Biochemist: The target is human UPF0696 protein C11orf68: EDGFTAEHLAAEAMAADMDPWLVFDARTTPATELDAWLAKYPPSQVTRYGDPGSPNSEPVGWIAVYGQGYSPNSGDVQGLQAAWEALQTSGRPITPGTLRQLAITHHVLSGKWLMHLAPGFKLDHAWAGIARAVVEGQLQVAKVSPRAKEGGRQVICVYTDDFTDRLGVLEADSAIRAAGIKCLLTYKPDVYTYLGIYRANRWHLCPTLYESRFQLGGSARGSRVLDRANNVELT

The starting design is an 85-residue minibinder: SPEEIRKEIEELLKKAEELLEEAEKLFKEGVDPRKARELLMEVFKLLWEALRLAEKLGNRELLERAWELIRRAWQLLLKLRELLK

This is the structural model for those sequences.
Amino acid sequence: EDGFTAEHLAAEAMAADMDPWLVFDARTTPATELDAWLAKYPPSQVTRYGDPGSPNSEPVGWIAVYGQGYSPNSGDVQGLQAAWEALQTSGRPITPGTLRQLAITHHVLSGKWLMHLAPGFKLDHAWAGIARAVVEGQLQVAKVSPRAKEGGRQVICVYTDDFTDRLGVLEADSAIRAAGIKCLLTYKPDVYTYLGIYRANRWHLCPTLYESRFQLGGSARGSRVLDRANNVELT
Amino acid sequence: SPEEIRKEIEELLKKAEELLEEAEKLFKEGVDPRKARELLMEVFKLLWEALRLAEKLGNRELLERAWELIRRAWQLLLKLRELLK
């Protein structure tokens, strides 16, 4: 019945990028103001379209926290899209290596760890932990979706600036776990998002590069990380 | 029935293409990019339903038509995102 739920949500997420964001920007705002901001805009109560009784009266696409070192650089997305269109008509095979090379060539290297949580205390608590980690410098930038009218699961995205830098991706996973996050995390490069490549794609590509599962008392990192492309545990 | 499902898919695809062409025109003219986005969100709703039904029916031709329209719609959505973000 809901065979394309992920694809539908991805389109909604892309549309949300185009609406106003609620941002705590550590580059211009003192860290001592973070707790008040978190209390004012809990993601379980900020509504997508400004419902009555919510803290926002206008549409909100995303709630975000920018760290002190955040430097926005989405790369050459227009060139990426043009090259992708040309590649699809060229007859050349499309593989995970193809996507990696496109991302490198066009400097579209960002990616994100994703977690999905239902609205309520657990979501708001997780977001607060992530937001503090960003402001304290353990993470660079994160965003969380606002509450949909239907009340479905919301997503926290924790960005890294280079999906080809495995060490950097793993360090972000560790920082997320240090913030007390125990749920399943999946890592997706932005190149897949920009090109509209999700689970149901005609090239059988896997847009999830890594999975992280919480591991109590295991490794120093507190998680087990699986490389989905090579089917290898990175521990 | 299979024939009723086929006709429903064809109606969904026709409507989606009409809305997509309208959204593409609005984007090209630069007149109302937020309306173009609204049209695109409706396009995706129609296309995901068309694709679901086409998979149920097992009809490769209708699947290919749906995927081609999805490709065009996503291309425009990304252009709108770059314009409006």

Where do they meet?

Structural biologist: Every structure and binding outcome here comes from a prediction model, and none is measured. Binder helices 2 and 3 cover the target's Ala11, Met14, Ala15 and Met18, with binder Trp74 also reaching target Tyr194, Leu195 and Tyr198. Around this largely hydrophobic patch, the target's Asp17, Asp19, Glu85 and Arg202 form salt bridges with the binder.

Biochemist: What happens with K7E+K14E+K85W?

Structural biologist: Binder Lys7 and Lys14, in helix 1, make no lasting target contact, and the terminal Lys85 only grazes target Asp17 and Ser74. The step is predicted to diminish binding. Trp85 rests against target Asp17 and Trp21, but binder Arg34 loses its hydrogen bond to the target's Met18 backbone. The added packing apparently isn't enough.

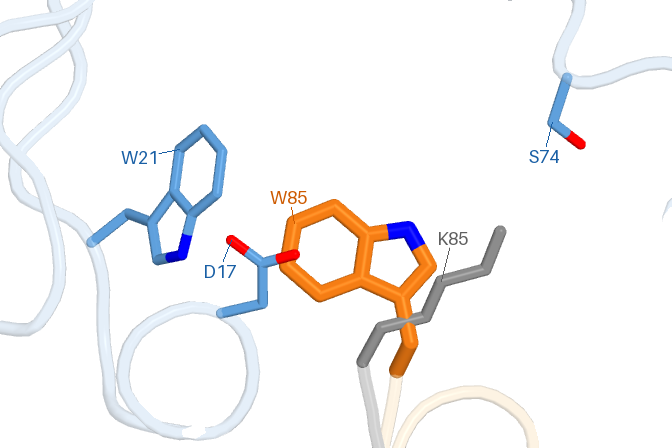
K85W, with the old side chain gray, the new one orange, and target Asp17, Trp21 and Ser74 blue. Each close-up shows one of several predicted models, with close polar atoms joined by dashes; the text follows the consensus of the predictions, so the two can differ.

Biochemist: And K7E+K14E+R72E?

Structural biologist: Like those lysines, binder Arg72 in helix 3 has no regular target partner. By the model, this is less likely to bind than the baseline, our best design so far. The glutamates find no partners either. Their negative charge might suit an acidic site poorly.

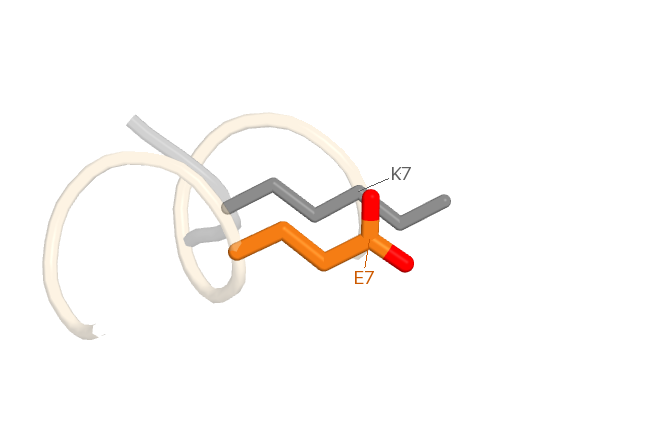
K7E, with no target residue near enough to draw.

Biochemist: What about K7E+K14E+L80M?

Structural biologist: Binder Leu80, in helix 3, lies against target Met18. Predicted binding diminishes. Met80 keeps that contact, but binder Leu77 and Arg34 lose theirs with Met18. No single swap can be blamed.

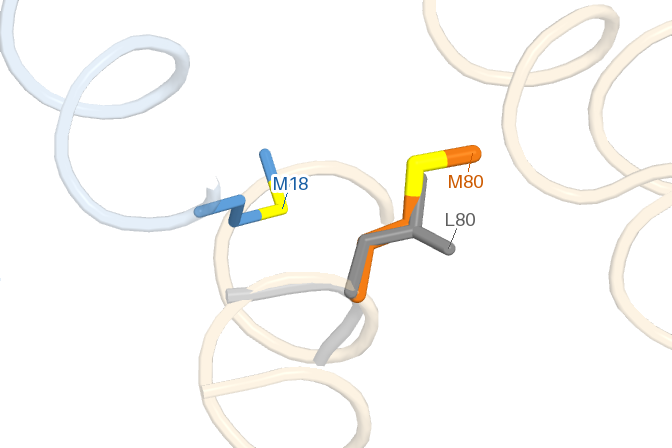
L80M beside target Met18.

Biochemist: And K7E+K14E+L80F?

Structural biologist: This replaces the same leucine on target Met18, and the model makes the design far less likely to bind. Phe80 hardly reaches Met18, and binder Trp74 and Glu64 lose target Leu195 and Arg202, respectively. Only position 80 differs from the previous step, so a rigid ring seems to fit worse than a flexible chain.

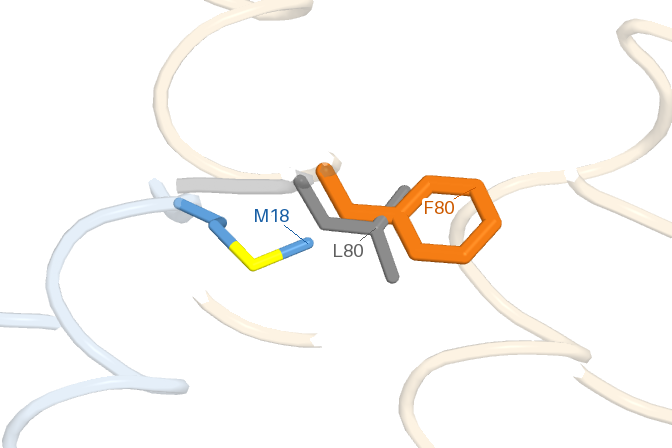
L80F beside target Met18.

Biochemist: What does K7E+Q75M do?

Structural biologist: Binder Gln75, in helix 3, touches target Gln81 and Glu85. The pair probably diminishes predicted binding. Met75 adds target Leu195, but binder Trp74 loses it and Glu64 loses its salt bridge, which may outweigh the gain.

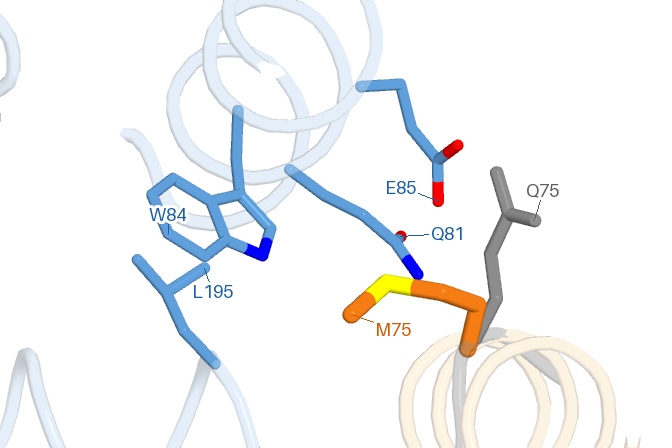
Q75M among target Gln81, Trp84, Glu85 and Leu195.

Biochemist: How about K7E+I70V+L80M?

Structural biologist: Binder Ile70, in helix 3, has no stable target contact, so only Leu80, on target Met18, is at the interface. This step is predicted to boost binding and becomes the baseline. Met80 stays on Met18, binder Trp48 gains a hydrogen bond to target His8, and binder Leu77 meets target Ala15, though Arg34 and Glu64 lose their salt bridges. Compared with K7E+K14E+L80M, the benefit could come from Val70, from keeping Lys14, or both.

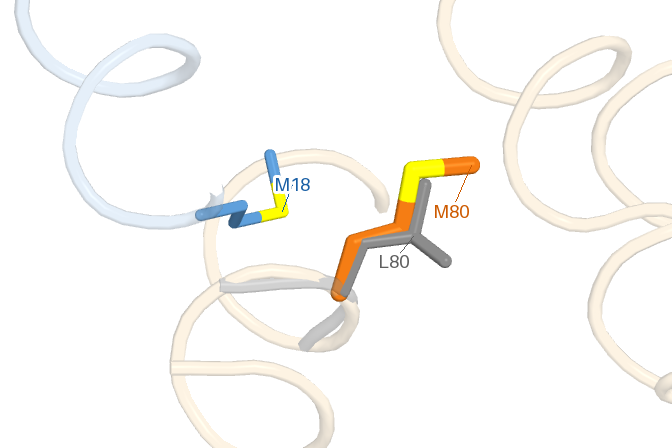
L80M with target Met18.

Biochemist: From there, E64D+R71Q+Q75M?

Structural biologist: In this baseline's helix 3, Glu64 has no firm partner, while Gln75 hydrogen-bonds to target Gln81 and Glu85. Binder Arg71 pairs with Glu85 but sits near the target's like-charged Arg202. Predicted binding is essentially unchanged. Gln71 hydrogen-bonds to target Trp84, Gln88 and the Leu195 backbone, and Met75 settles against Trp84 and Leu195. Packing lost by binder Trp74 and Leu77 may cancel those gains.

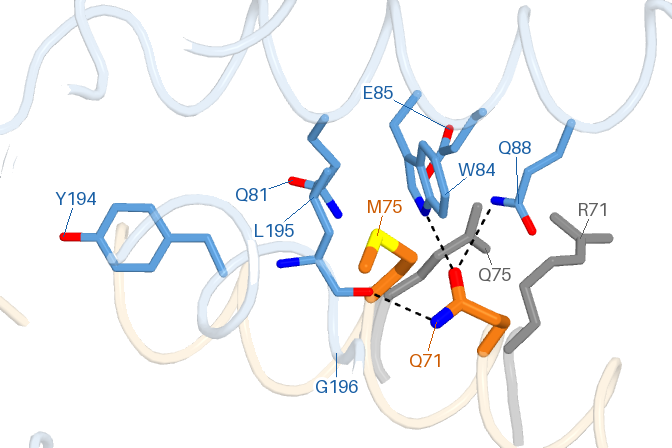
Q75M and R71Q amid target Gln81, Trp84, Glu85, Gln88 and Leu195.

Biochemist: And K45L+R71Q+K79R+M80L?

Structural biologist: Binder Lys45, in helix 2, leans on target His8, and Lys79 skims target Gln81. Arg71 and Met80 sit as just described. The design is slightly more likely to bind, by the model, and all four swaps carry forward. Leu45 and Leu80 keep their positions' partners, Gln71 hydrogen-bonds to target Trp84 and touches Trp203, and Arg79 takes over the bridge to target Glu85. Plausibly, this preserves a charge pair while easing repulsion from target Arg202.

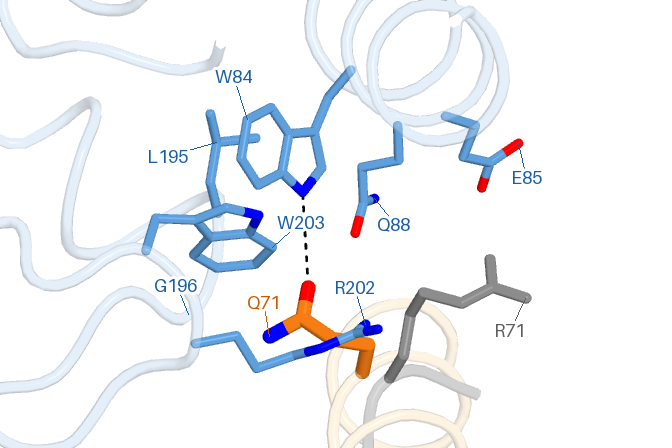
R71Q with target Trp84, Glu85, Arg202 and Trp203.

Biochemist: What comes of Q75M+L78V?

Structural biologist: Binder Gln75 now hydrogen-bonds to target Gln81, and Leu78, a turn along, contacts target Met14, Val77, Gln81 and Tyr194. The model finds binding about as likely as before. Met75 adds target Trp84 and Leu195, but the shorter Val78 misses Val77 and binder Trp74 loses its bond to the Tyr194 backbone, perhaps an even trade.

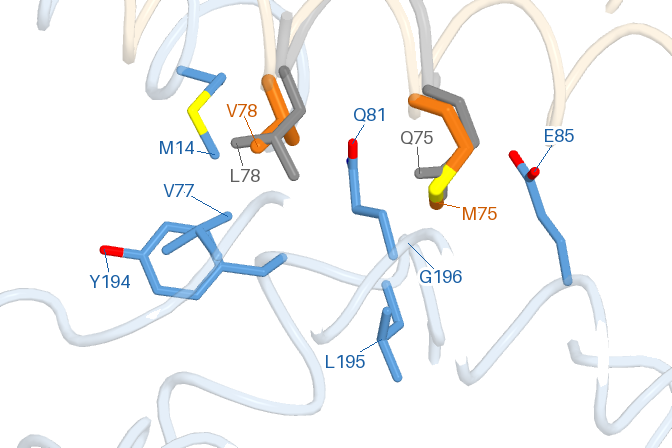
Q75M and L78V near target Met14, Val77, Gln81, Tyr194 and Leu195.

Biochemist: And L26K+Q75M?

Structural biologist: Binder Leu26, in helix 1, has no persistent target contact, and Gln75 has its bond to target Gln81. Predicted binding holds level. Lys26 finds no partner, while Met75 again reaches target Trp84 and Leu195, suggesting that this packing adds little.

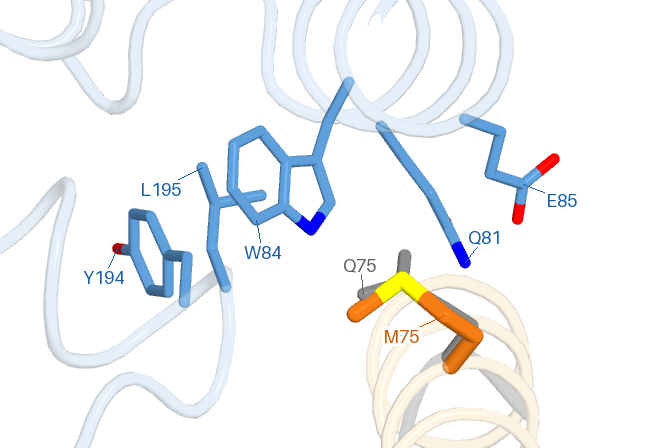
Q75M near target Gln81, Trp84 and Leu195.

Biochemist: What about Q75M+L78V+L84Y?

Structural biologist: Binder Gln75 and Leu78 both meet target Gln81, and Leu84, at the end of helix 3, covers target Met18. There is no clear change in predicted binding. Met75 and Val78 pack as they did together earlier, but Tyr84 only brushes Met18, which binder Leu77 and Arg81 also release. Gains and losses may balance.

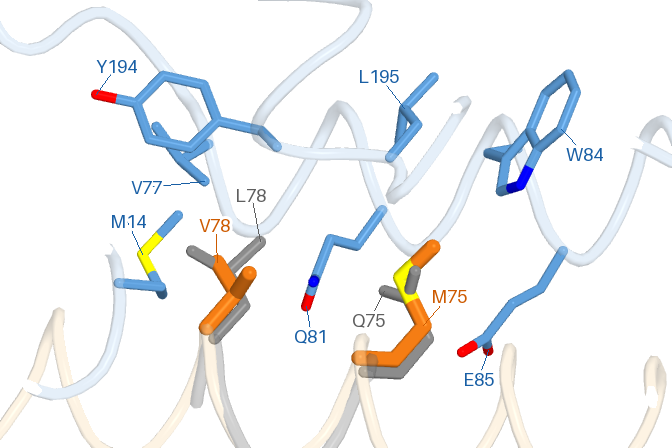
Q75M and L78V with target Met14, Val77, Gln81, Trp84 and Tyr194.

Biochemist: And L78V alone?

Structural biologist: It shortens the leucine lying against target Met14, Val77, Gln81 and Tyr194. By the model, binding is about equally likely, so the baseline stands. Val78 keeps only Gln81 and Tyr194, while binder Trp67 and Val70 pick up target Tyr198. The position seems to tolerate a smaller hydrophobic residue.

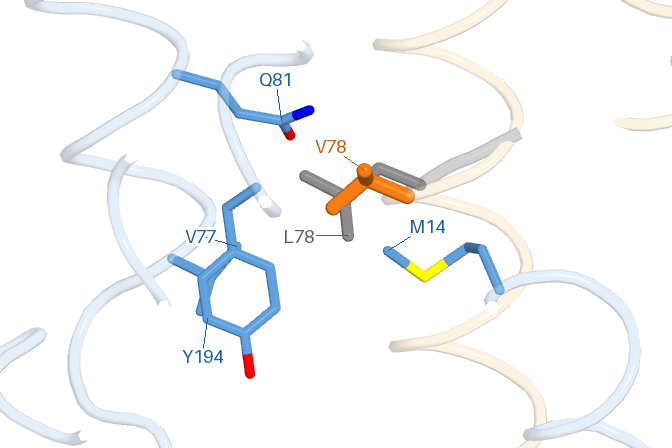
L78V among target Met14, Val77, Gln81 and Tyr194.

Biochemist: How does R60E+E64D+Q75M+L84Y fare?

Structural biologist: Binder Arg60, in helix 3, has no consistent partner. In this baseline Glu64 bridges to target Arg202, while Gln75 and Leu84 meet target Gln81 and Met18. The step is predicted to boost binding slightly and is kept. Glu60 stays unpaired, Asp64 and Tyr84 make only glancing contact, Met75 adds target Trp84 and Leu195, and binder Gln71 bonds to the Leu195 backbone. Similar contacts appear in neutral steps, so they don't explain the gain. Only R60E is new, but nothing isolates it.

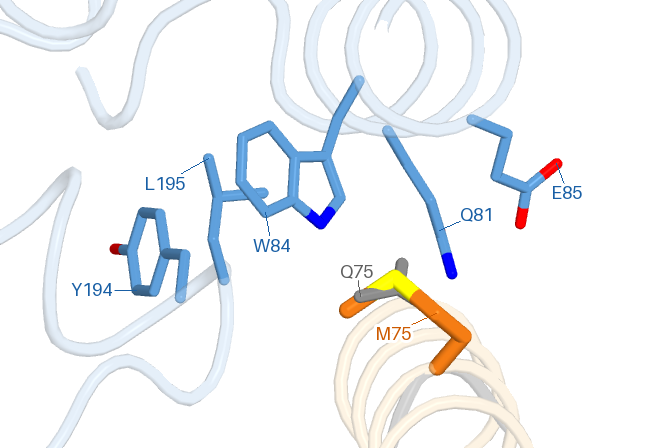
Q75M with target Gln81, Trp84, Glu85, Tyr194 and Leu195.

Biochemist: And R34Q?

Structural biologist: Binder Arg34, in helix 2, forms a salt bridge with target Asp19. The swap leaves the design slightly less likely to bind, by the model. Gln34 scarcely meets Asp19, and binder Gln71 and Met75 shed contacts, although Lys85 gains some. Losing the charge pair is a plausible cause.

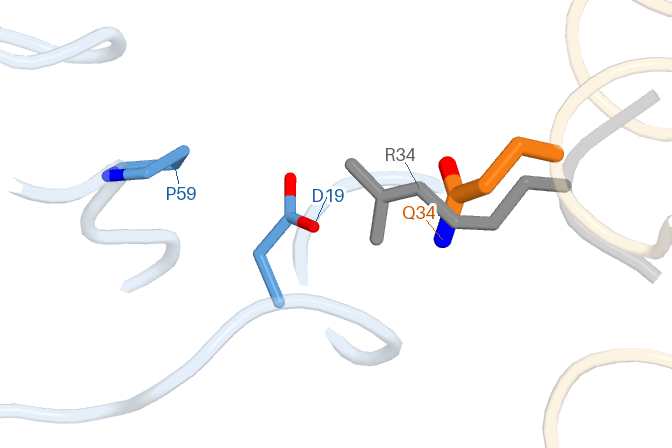
R34Q near target Asp19 and Pro59.

Biochemist: Which design is best overall?

Structural biologist: The one carrying K7E+K45L+R60E+E64D+I70V+R71Q+Q75M+K79R+L84Y: SPEEIREEIEELLKKAEELLEEAEKLFKEGVDPRKARELLMEVFLLLWEALRLAEKLGNEELLDRAWELVQRAWMLLLRLRELYK

By the model, it is far more likely to bind than the start, and its interface is predicted with confidence.

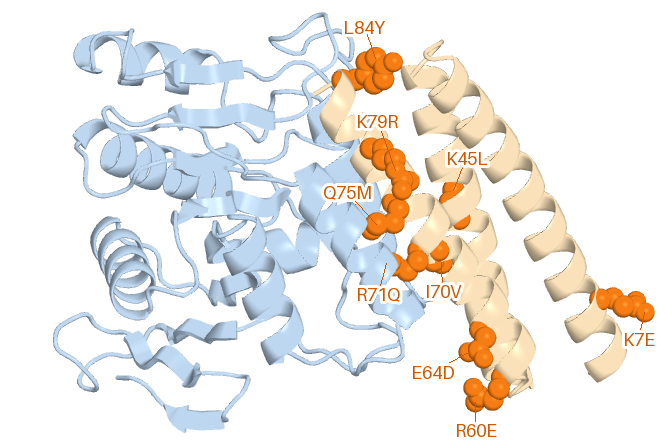
The final complex, target pale blue and binder pale orange, with side chains that differ from the start as orange spheres.

Biochemist: So what does this target want from a binder?

Structural biologist: The predictions favor a hydrophobic center. Binder Met41, Phe44, Trp74 and Leu77 gather around target Ala11, and Trp48 covers target Phe4 and His8, though no step varies these. Position 78 accepts leucine or valine, and position 80 leucine or methionine.

At the rim, they favor binder arginines at 34 and 37 for target Asp19, at 81 for Asp17, and at 79 for Glu85. A neutral hydrogen-bonding residue seems to suit position 71, and methionine is acceptable at 75, but both come only in combined steps. They argue against phenylalanine at 80, mildly against removing the charge at 34, and against K7E+K14E, since every step with that pair diminishes predicted binding.